The target is a bacterial DUF190 domain-containing protein, with the sequence: MKLAGEGKLLRIFLGESDKVDHRPLYEVLVESAKKNGLAGATVLRGIEGFGANSRVIHTAKILRLSEDLPIVVEIVDAEDKIKEFLPSVDDLFEKSGSGGMVTIERADIVRYSPGKKQKG

The starting design is a 68-residue minibinder, with the sequence: MIAIARFKTYEEALAFANMLLSNGVFEEAYIEFDPDTGEWVVTGETRAAFIYFYYGGKKFKARMEPVQ

Folding the sequences together gives this model.
């Protein structure tokens, strides 16, 4: 895997209660990423937030409108892997019928280690 | 990058701007009506180079332009 250097950060924004085929959408997204050979995926759940250096406060207002906590699925990989994965993301949103957002931005990958020192 | 997205309704434009602002993708968003096309135009500066937005059973892709 040549992942160190220039890569892309894919962010998928959705609600905790979003479903596809009666399963949590965030769970299916992670499974799909693994099946498609992406380097990894992280699910972040917003509960309430205020950043010390942030001018933007992510609020529960969107959660109240949807009655969901916000979920962000983050994937860092090479651009071609991210682009190859996008159609799968589109299909899942279409099947779910859920609202959401997908963004891609540059990520300079300083170090990528597959975890040779694993402790369970 | 400058993201530019066009919507038929103000509701859609506001949902887009609010989604990006509340998630920190935009620091500022501008919503303007284009009388020539009858569309609501949302503009914002972002580090993202690619944006899909899913709302009301539709998919929207923002046009992305480099900052001059």
């Amino acid at each position: 895997m040549k992942l160190a250097g220039e890569g892309k950060l894919l962010r998928i924004f959705l609600g905790e209660s979003d479903k596809v085929d009666h399963r949590p959408l965030y769970e299916v997204l992670v499974e799909s990423a693994k099946k498609n050979g992406l380097a990894g995926a992280t699910v972040l759940r917003g509960i309430e937030g205020f950043g010390a250096n942030s001018r933007v406060i992510h609020t529960a207002k969107i959660l109240r409108l949807s009655e969901d906590l916000p979920i962000v699925v983050e994937i860092v990989d090479a651009e071609d892997k991210i682009k190859e994965f996008l159609p799968s993301v589109d299909d899942l949103f279409e099947k779910s019928g859920s609202g959401g957002m997908v963004t891609i931005e540059r990520a300079d990958i300083v170090r990528y280690s597959p975890g040779k020192k694993q402790k369970g | 990058m400058i993201a530019i997205a066009r919507f038929k309704t103000y509701e859609e434009a506001l949902a887009f701007a609010n989604m990006l602002l509340s998630n920190g993708v935009f620091e500022e968003a501008y919503i303007e009506f284009d009388p020539d096309t009858g569309e609501w135009v949302v503009t914002g500066e972002t580090r993202a180079a690619f944006i899909y937005f899913y709302y009301g059973g539709k998919k929207f892709k923002a046009r992305m332009e480099p900052v001059q």

The site centres on the edge of a target strand, where binder strand 4 pairs through backbone hydrogen bonds from A49, F50, Y52 and Y54 to target I104, V102 and G100. On one side of this pairing, binder M19, L20 and N23 of helix 1 join V25 and I51 in covering target F13, M101 and T103. On the other, binder F50, Y52, Y54 and K59 meet a target helix bearing L86, D90 and F93.

All structures and binding outcomes here are computed, and none is measured. Each round mutates the parent, the best design so far, and is compared with it.

## Round 1: Y54->H

Y54->H, in strand 4, is predicted to impair binding. The parent's tyrosine hydrogen-bonds to target D90 and rests against F93, G99 and G100. A smaller, more polar histidine may fill this space less well, but the mutant cannot be placed reliably on the target, so its contacts are unknown.

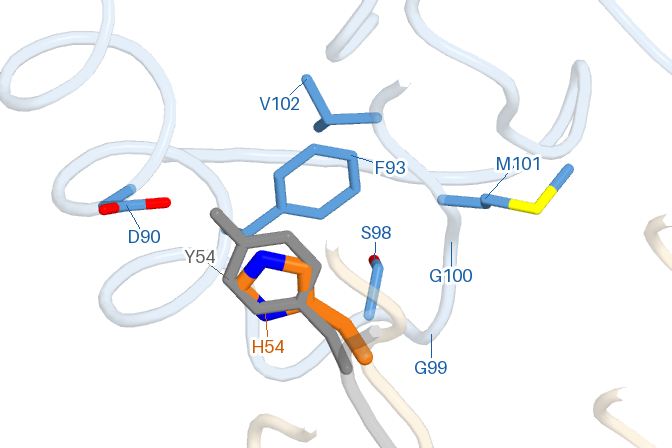
Y54->H is shown with the old side chain in gray, the new one in orange and target residues, including D90, F93 and G100, in blue. Each close-up shows one of several predicted models, with close polar atoms joined by dashes; some don't hold up in repeat predictions, and the text doesn't count them.

## Round 2: R47->P + F53->I

Together, R47->P + F53->I impair predicted binding. In the parent, loop residue R47 forms a salt bridge with target E105 while lying near the like-charged R11, and F53 of strand 4 grazes target G100 and M101. Proline removes the charge and constrains the backbone, but without a dependable model of the complex neither mutation can be singled out.

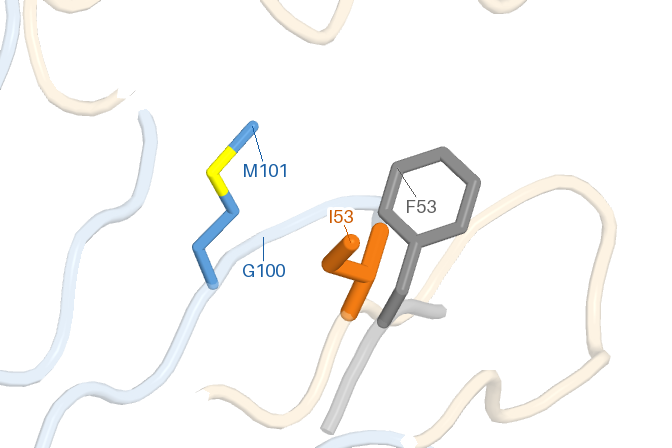
F53->I is shown beside target G100 and M101.

## Round 3: L21->A

L21->A leaves predicted binding about the same. This helix 1 leucine has no consistent partner in the parent, and alanine only brushes target S54. The binder shifts and its R47 loses the salt bridge to target E105, suggesting that this pair is dispensable here.

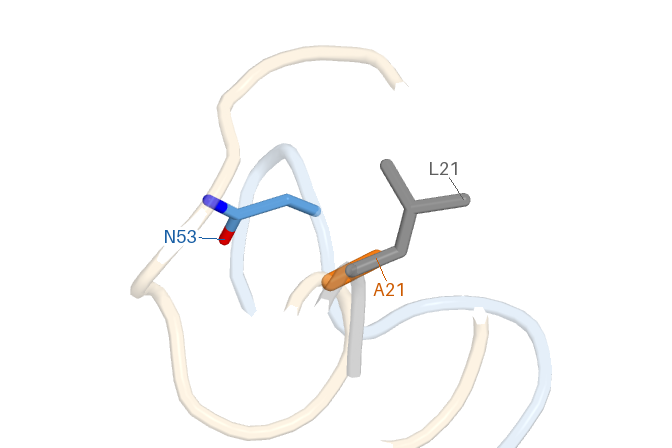
L21->A is shown near target N53.

## Round 4: F50->E

F50->E is predicted to improve binding, and the mutant becomes the parent. Phenylalanine at this strand 4 position lies against target L86 and I104. Glutamate gives up L86, keeps the packing and backbone hydrogen bond with I104, and forms a salt bridge with target K83. That attraction plausibly outweighs the nearby negative charge of target E79, although the binder also shifts and its Y52 gains contact with target V102.

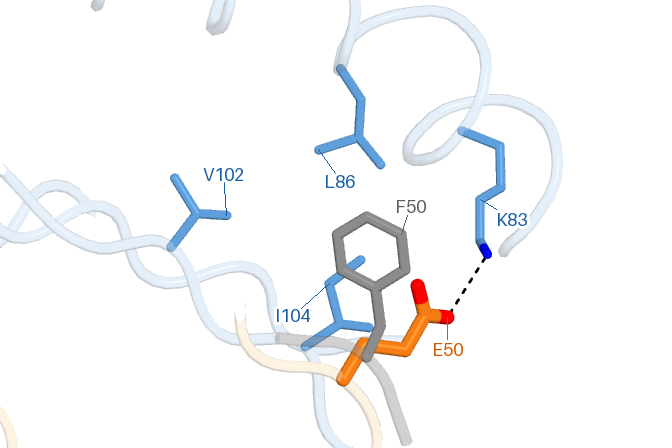
F50->E is shown among target K83, L86, V102 and I104.

## Round 5: N23->L + E50->Q

Predicted binding is impaired by N23->L + E50->Q. In helix 1, leucine keeps the asparagine's contact with target F13 and adds P70. Glutamine at binder position 50 preserves the interactions with target I104 but, being neutral, loses the salt bridge to K83. That loss is a likely cause, though the two mutations are not separated and contacts also change elsewhere.

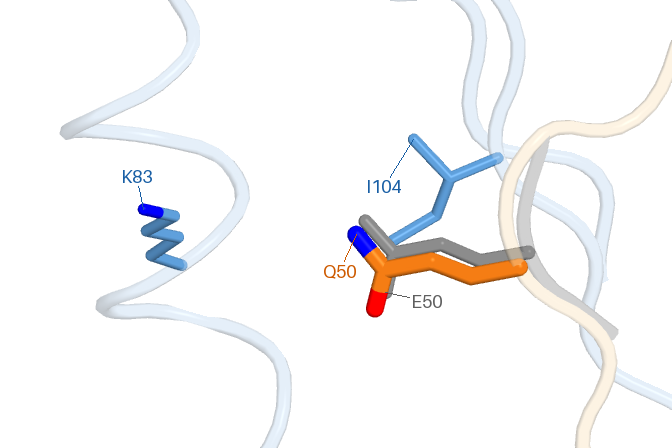
E50->Q is shown with target K83 and I104.

## Round 6: S22->F + K59->N

The pair S22->F + K59->N is predicted to impair binding. Phenylalanine reaches from helix 1 to target P70, where serine had no stable contact. On strand 5, asparagine loses both the packing and the salt bridge that lysine made with target D90. The added hydrophobic contact may be too little to repay the lost charge pair.

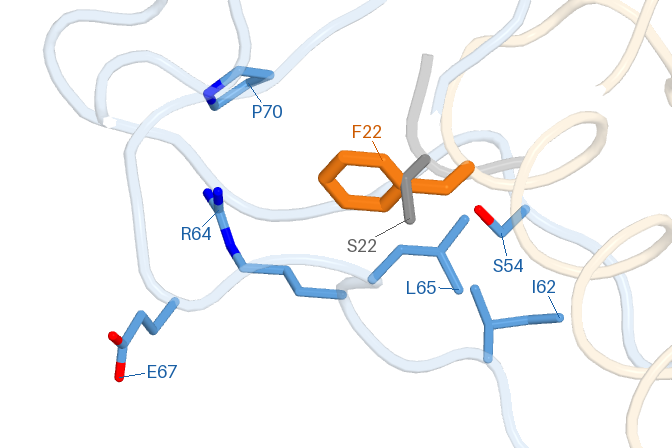
S22->F is shown near target R64, L65, E67 and P70.

## Round 7: E32->H

E32->H makes little difference to predicted binding. Neither side chain at this strand 2 position engages the target consistently, which probably explains why the negative charge can be removed.

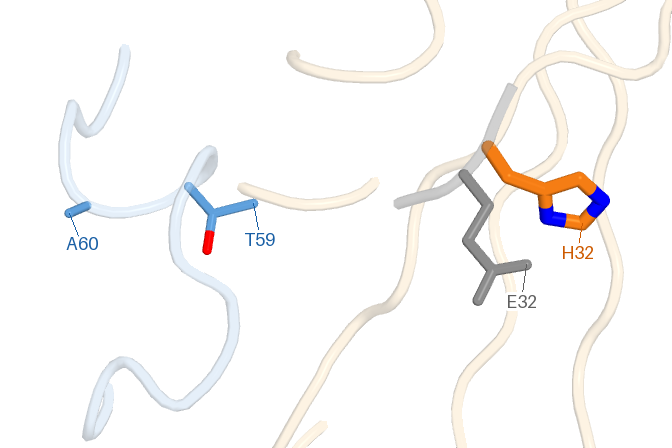
E32->H is shown with target T59 and A60.

## Round 8: S22->E

With S22->E, predicted binding is essentially unchanged. Unlike serine, glutamate forms a salt bridge from helix 1 to target R64. A charge pair away from the paired strands may gain little more than it costs to displace water and restrain the side chains.

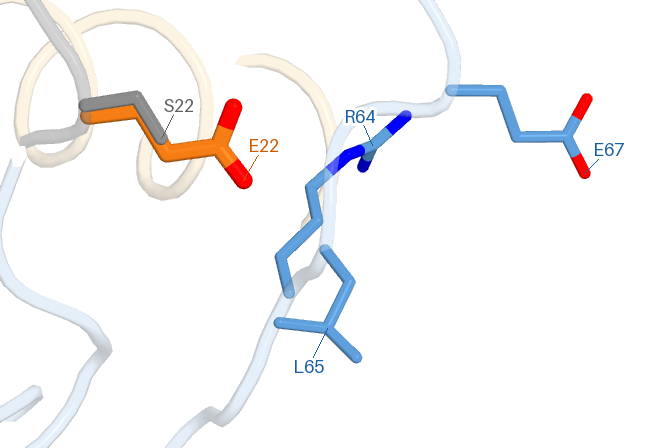
S22->E is shown beside target R64, L65 and E67.

## Round 9: L14->W

L14->W has no clear effect on predicted binding. The helix 1 leucine skims target I57, whereas the larger tryptophan lies against A60 and I62. These target residues belong to a loop, and covering more of it appears to bring little benefit.

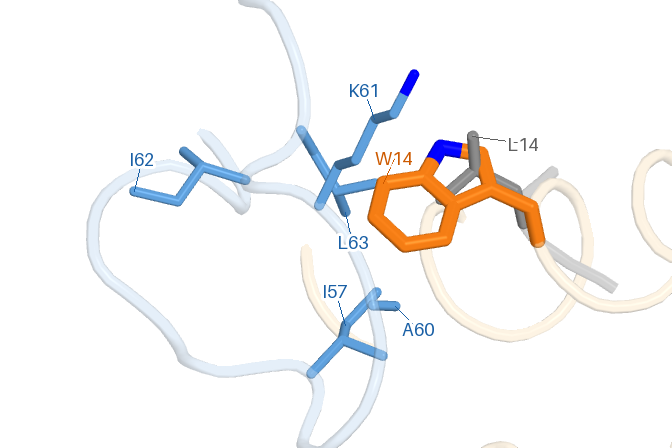
L14->W is shown near target I57, A60 and I62.

## Round 10: M19->N + E32->S

M19->N + E32->S is predicted to impair binding. Methionine extends from helix 1 across target F13, G100 and M101, while the shorter, polar asparagine keeps only a glancing contact with M101. Binder position 32 remains out of contact and has already tolerated histidine, so lost hydrophobic packing at position 19 is the likelier explanation.

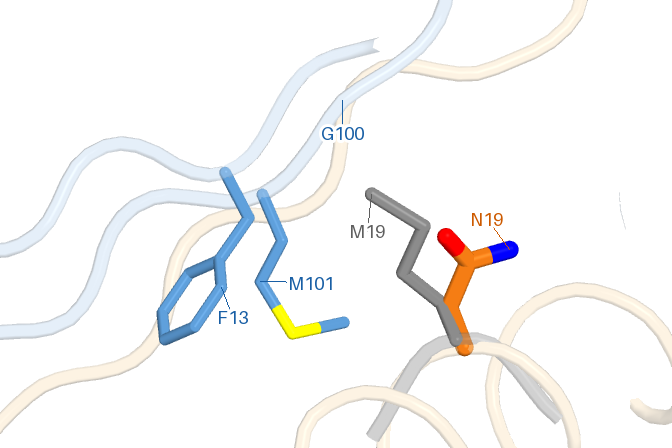
M19->N is shown with target F13, G100 and M101.

## Round 11: F53->I

On its own, F53->I impairs predicted binding. Both side chains touch target G100 and M101 only lightly, so direct contacts do not explain the result. An indirect effect on strand 4 is possible, since the neighbouring binder residue Y54 loses its contact with target G99.

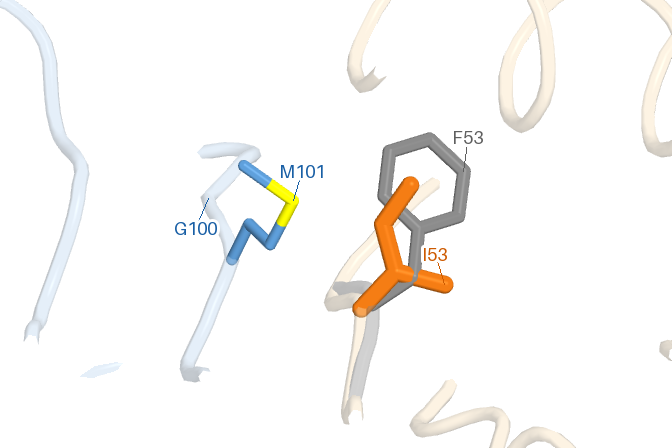
F53->I is shown next to target G100 and M101.

## Round 12: E32->D + A49->E

Predicted binding improves with E32->D + A49->E, and both mutations pass into the parent. Glutamate at position 49 of strand 4 retains alanine's backbone hydrogen bond to target I104, adds a salt bridge to K8 and lies along E105 and R106. Binder R47 also no longer sits close to the positive target R11. Since binder D32 has no regular partner, E49 is the probable contributor, although it is not tested alone.

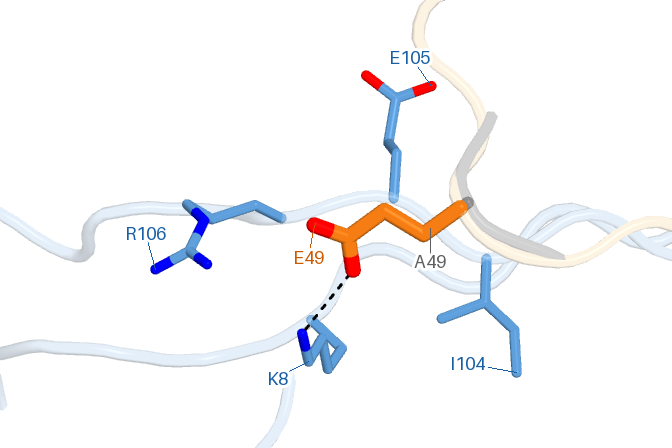
A49->E is shown among target K8, I104, E105 and R106.

## Round 13: E50->W

E50->W is predicted to impair binding. Tryptophan maintains the backbone hydrogen bond and packing with target I104 but cannot form the salt bridge to K83, and new contacts elsewhere with target V56, I57 and A60 do not compensate. As with phenylalanine and glutamine, the comparison suggests that negative charge matters more than bulk at this position.

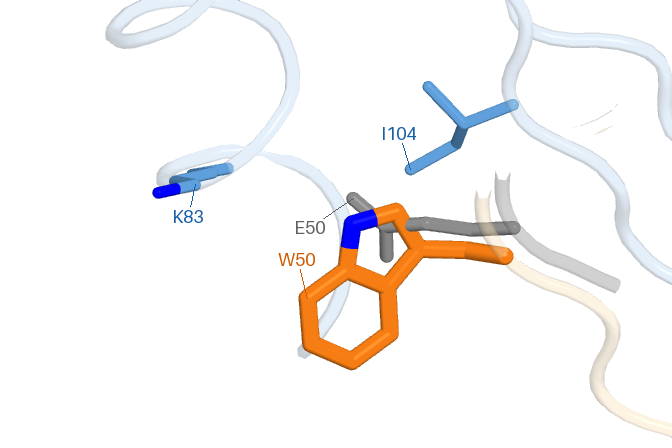
E50->W is shown beside target K83 and I104.

## Round 14: L14->F + I51->H

L14->F + I51->H severely impairs predicted binding. Phenylalanine adds a contact from helix 1 to target I62. Histidine still sits on target M101 and T103, but brings a polar ring into a largely nonpolar cluster, and binder M19 and V25 lose their respective contacts with target F13 and T103. Given the earlier tolerance of tryptophan at position 14, the strand 4 mutation is the stronger suspect.

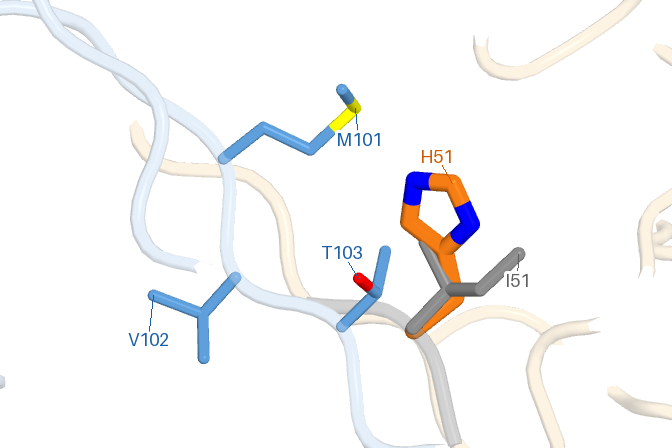
I51->H is shown with target M101, V102 and T103.

## Round 15: M19->V + E50->W

Combining M19->V + E50->W is predicted to impair binding greatly. Valine keeps contact with target M101 but exchanges F13 and G100 for L65 and L69. Tryptophan reaches target L86 and again forfeits the K83 salt bridge. The loss exceeds that from E50->W alone, suggesting that short, branched valine is a poor substitute for flexible methionine in helix 1.

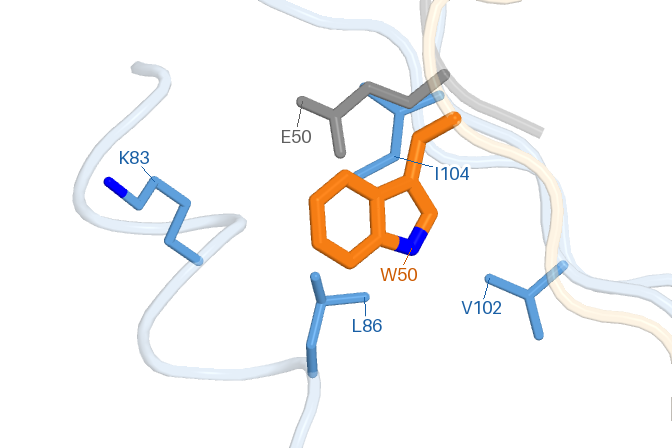
E50->W is shown among target K83, L86, V102 and I104.

## Round 16: L14->E + N18->Q

Predicted binding holds roughly steady after L14->E + N18->Q. Glutamate grazes target I62, where leucine had no lasting contact, and glutamine keeps the asparagine's light touch on target V56 while losing A52. Both helix 1 positions seem peripheral enough to accept these polar side chains.

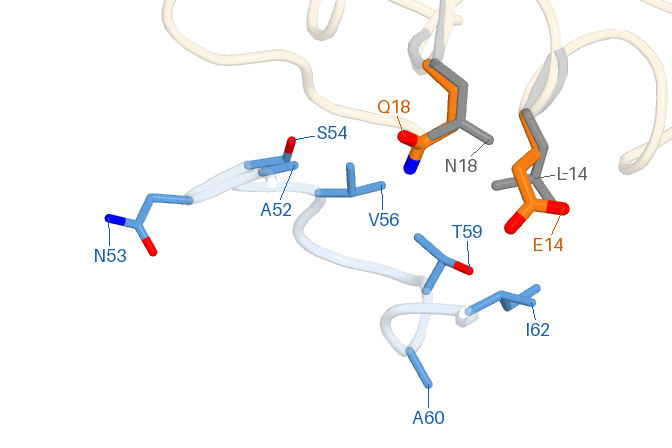
L14->E + N18->Q is shown near target A52, V56 and I62.

## Round 17: Y52->V + F53->Y

The strand 4 pair Y52->V + F53->Y is predicted to impair binding. Valine preserves the backbone hydrogen bond to target V102 but loses the tyrosine's packing against it, while binder position 53 remains marginal. Binder A48 and I51 also lose contact with target T103 and M101, respectively. Removing the ring at position 52 may loosen the strand's fit, although the new hydroxyl at 53 could contribute.

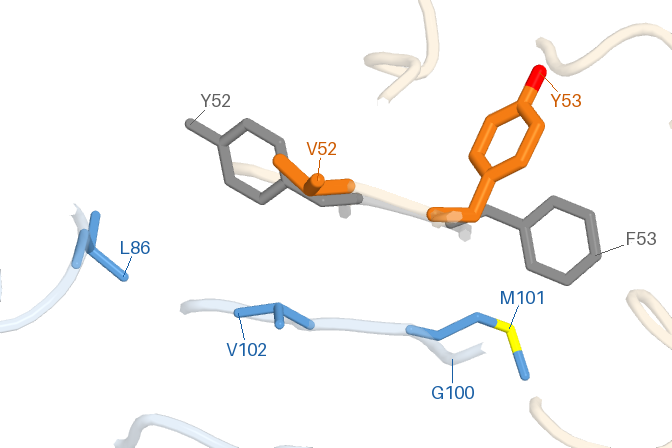
Y52->V + F53->Y is shown with target L86, G100, M101 and V102.

## Round 18: F26->A

F26->A is predicted to improve binding and is carried forward. Neither side chain at this loop position makes a persistent target contact, so the gain has no direct explanation. Binder F16 now meets target M101, while binder M19 leaves target F13, which may mean that removing the ring lets helix 1 settle differently.

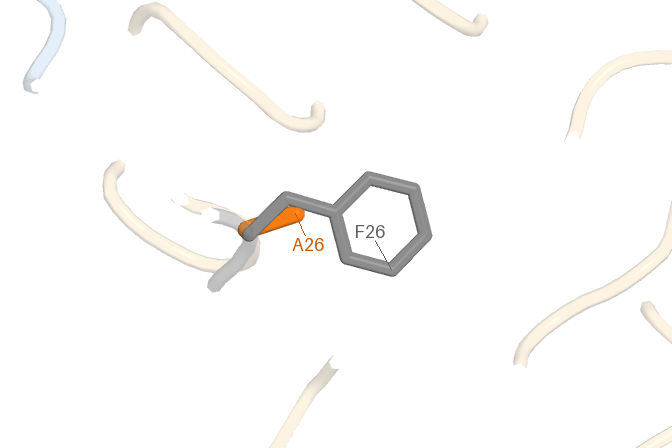
F26->A is shown with no target residue close enough to be drawn.

## Round 19: A29->V + Y54->F

A29->V + Y54->F leaves predicted binding much as it was, and the parent is retained. In a binder loop, valine trades alanine's faint contact with target I57 for a backbone hydrogen bond to H58. Phenylalanine loses the hydroxyl's hydrogen bond to target D90 but keeps the backbone bond to G100 and all the tyrosine's packing. The ring may therefore matter more than the hydroxyl, unless the two mutations offset each other.

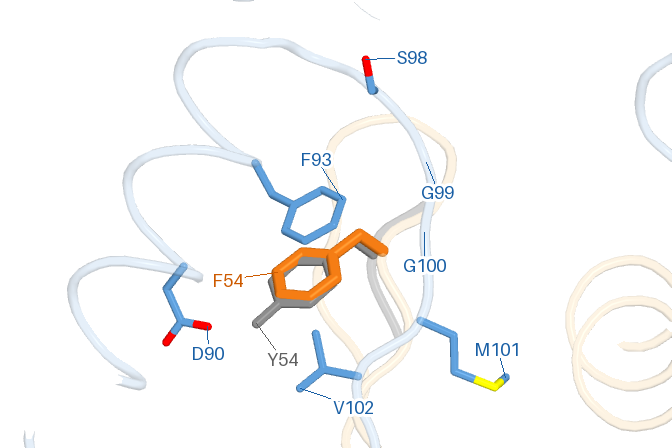
Y54->F is shown among target D90, F93, G99, G100 and V102.

## The best design and what the target favors

The best design comes from round 18. It carries F26->A + E32->D + A49->E + F50->E and is predicted to bind far better than the start, with a confidently modelled interface.

Its sequence is: MIAIARFKTYEEALAFANMLLSNGVAEEAYIDFDPDTGEWVVTGETRAEEIYFYYGGKKFKARMEPVQ

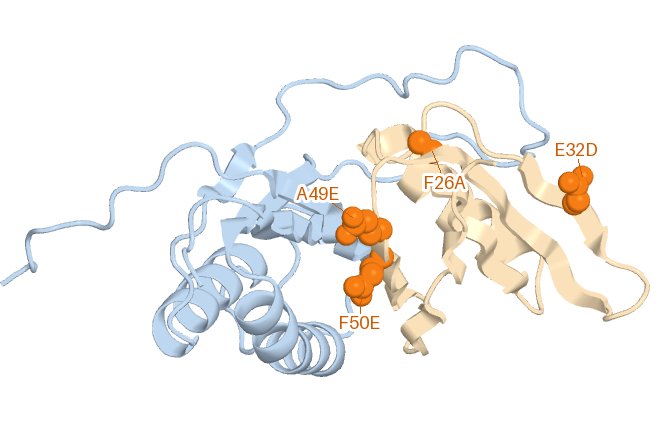
The whole final complex is shown with the target in pale blue, the binder in pale orange and the side chains that differ from the start as orange spheres.

The predictions favor a binder strand that pairs with the backbone of target G100, V102 and I104, with side chains matched to each stretch. At one end they favor glutamates at binder positions 49 and 50, facing target K8 and K83, with the firmer evidence at 50. Further along they favor aromatic rings: binder Y52 against target L86 and V102, and tyrosine or perhaps phenylalanine at 54 against target D90 and F93. Binder K59 supplies a positive partner for target D90.

Over target M101 and T103, the preference is for a nonpolar cluster built around binder M19 and I51, with F16, L20 and V25 alongside. Alanine is favored over phenylalanine at binder position 26, and phenylalanine over isoleucine at 53, for reasons that direct contacts do not reveal.

The predictions argue against removing the charge at binder position 50 or placing histidine at 54. From paired mutations, they also caution against polar or shortened side chains at 19, histidine at 51, and loss of the ring at 52 or the lysine at 59. Extra contacts from binder positions 14 and 22 bring no clear predicted gain, so the paired strand and the residues packed around it take priority.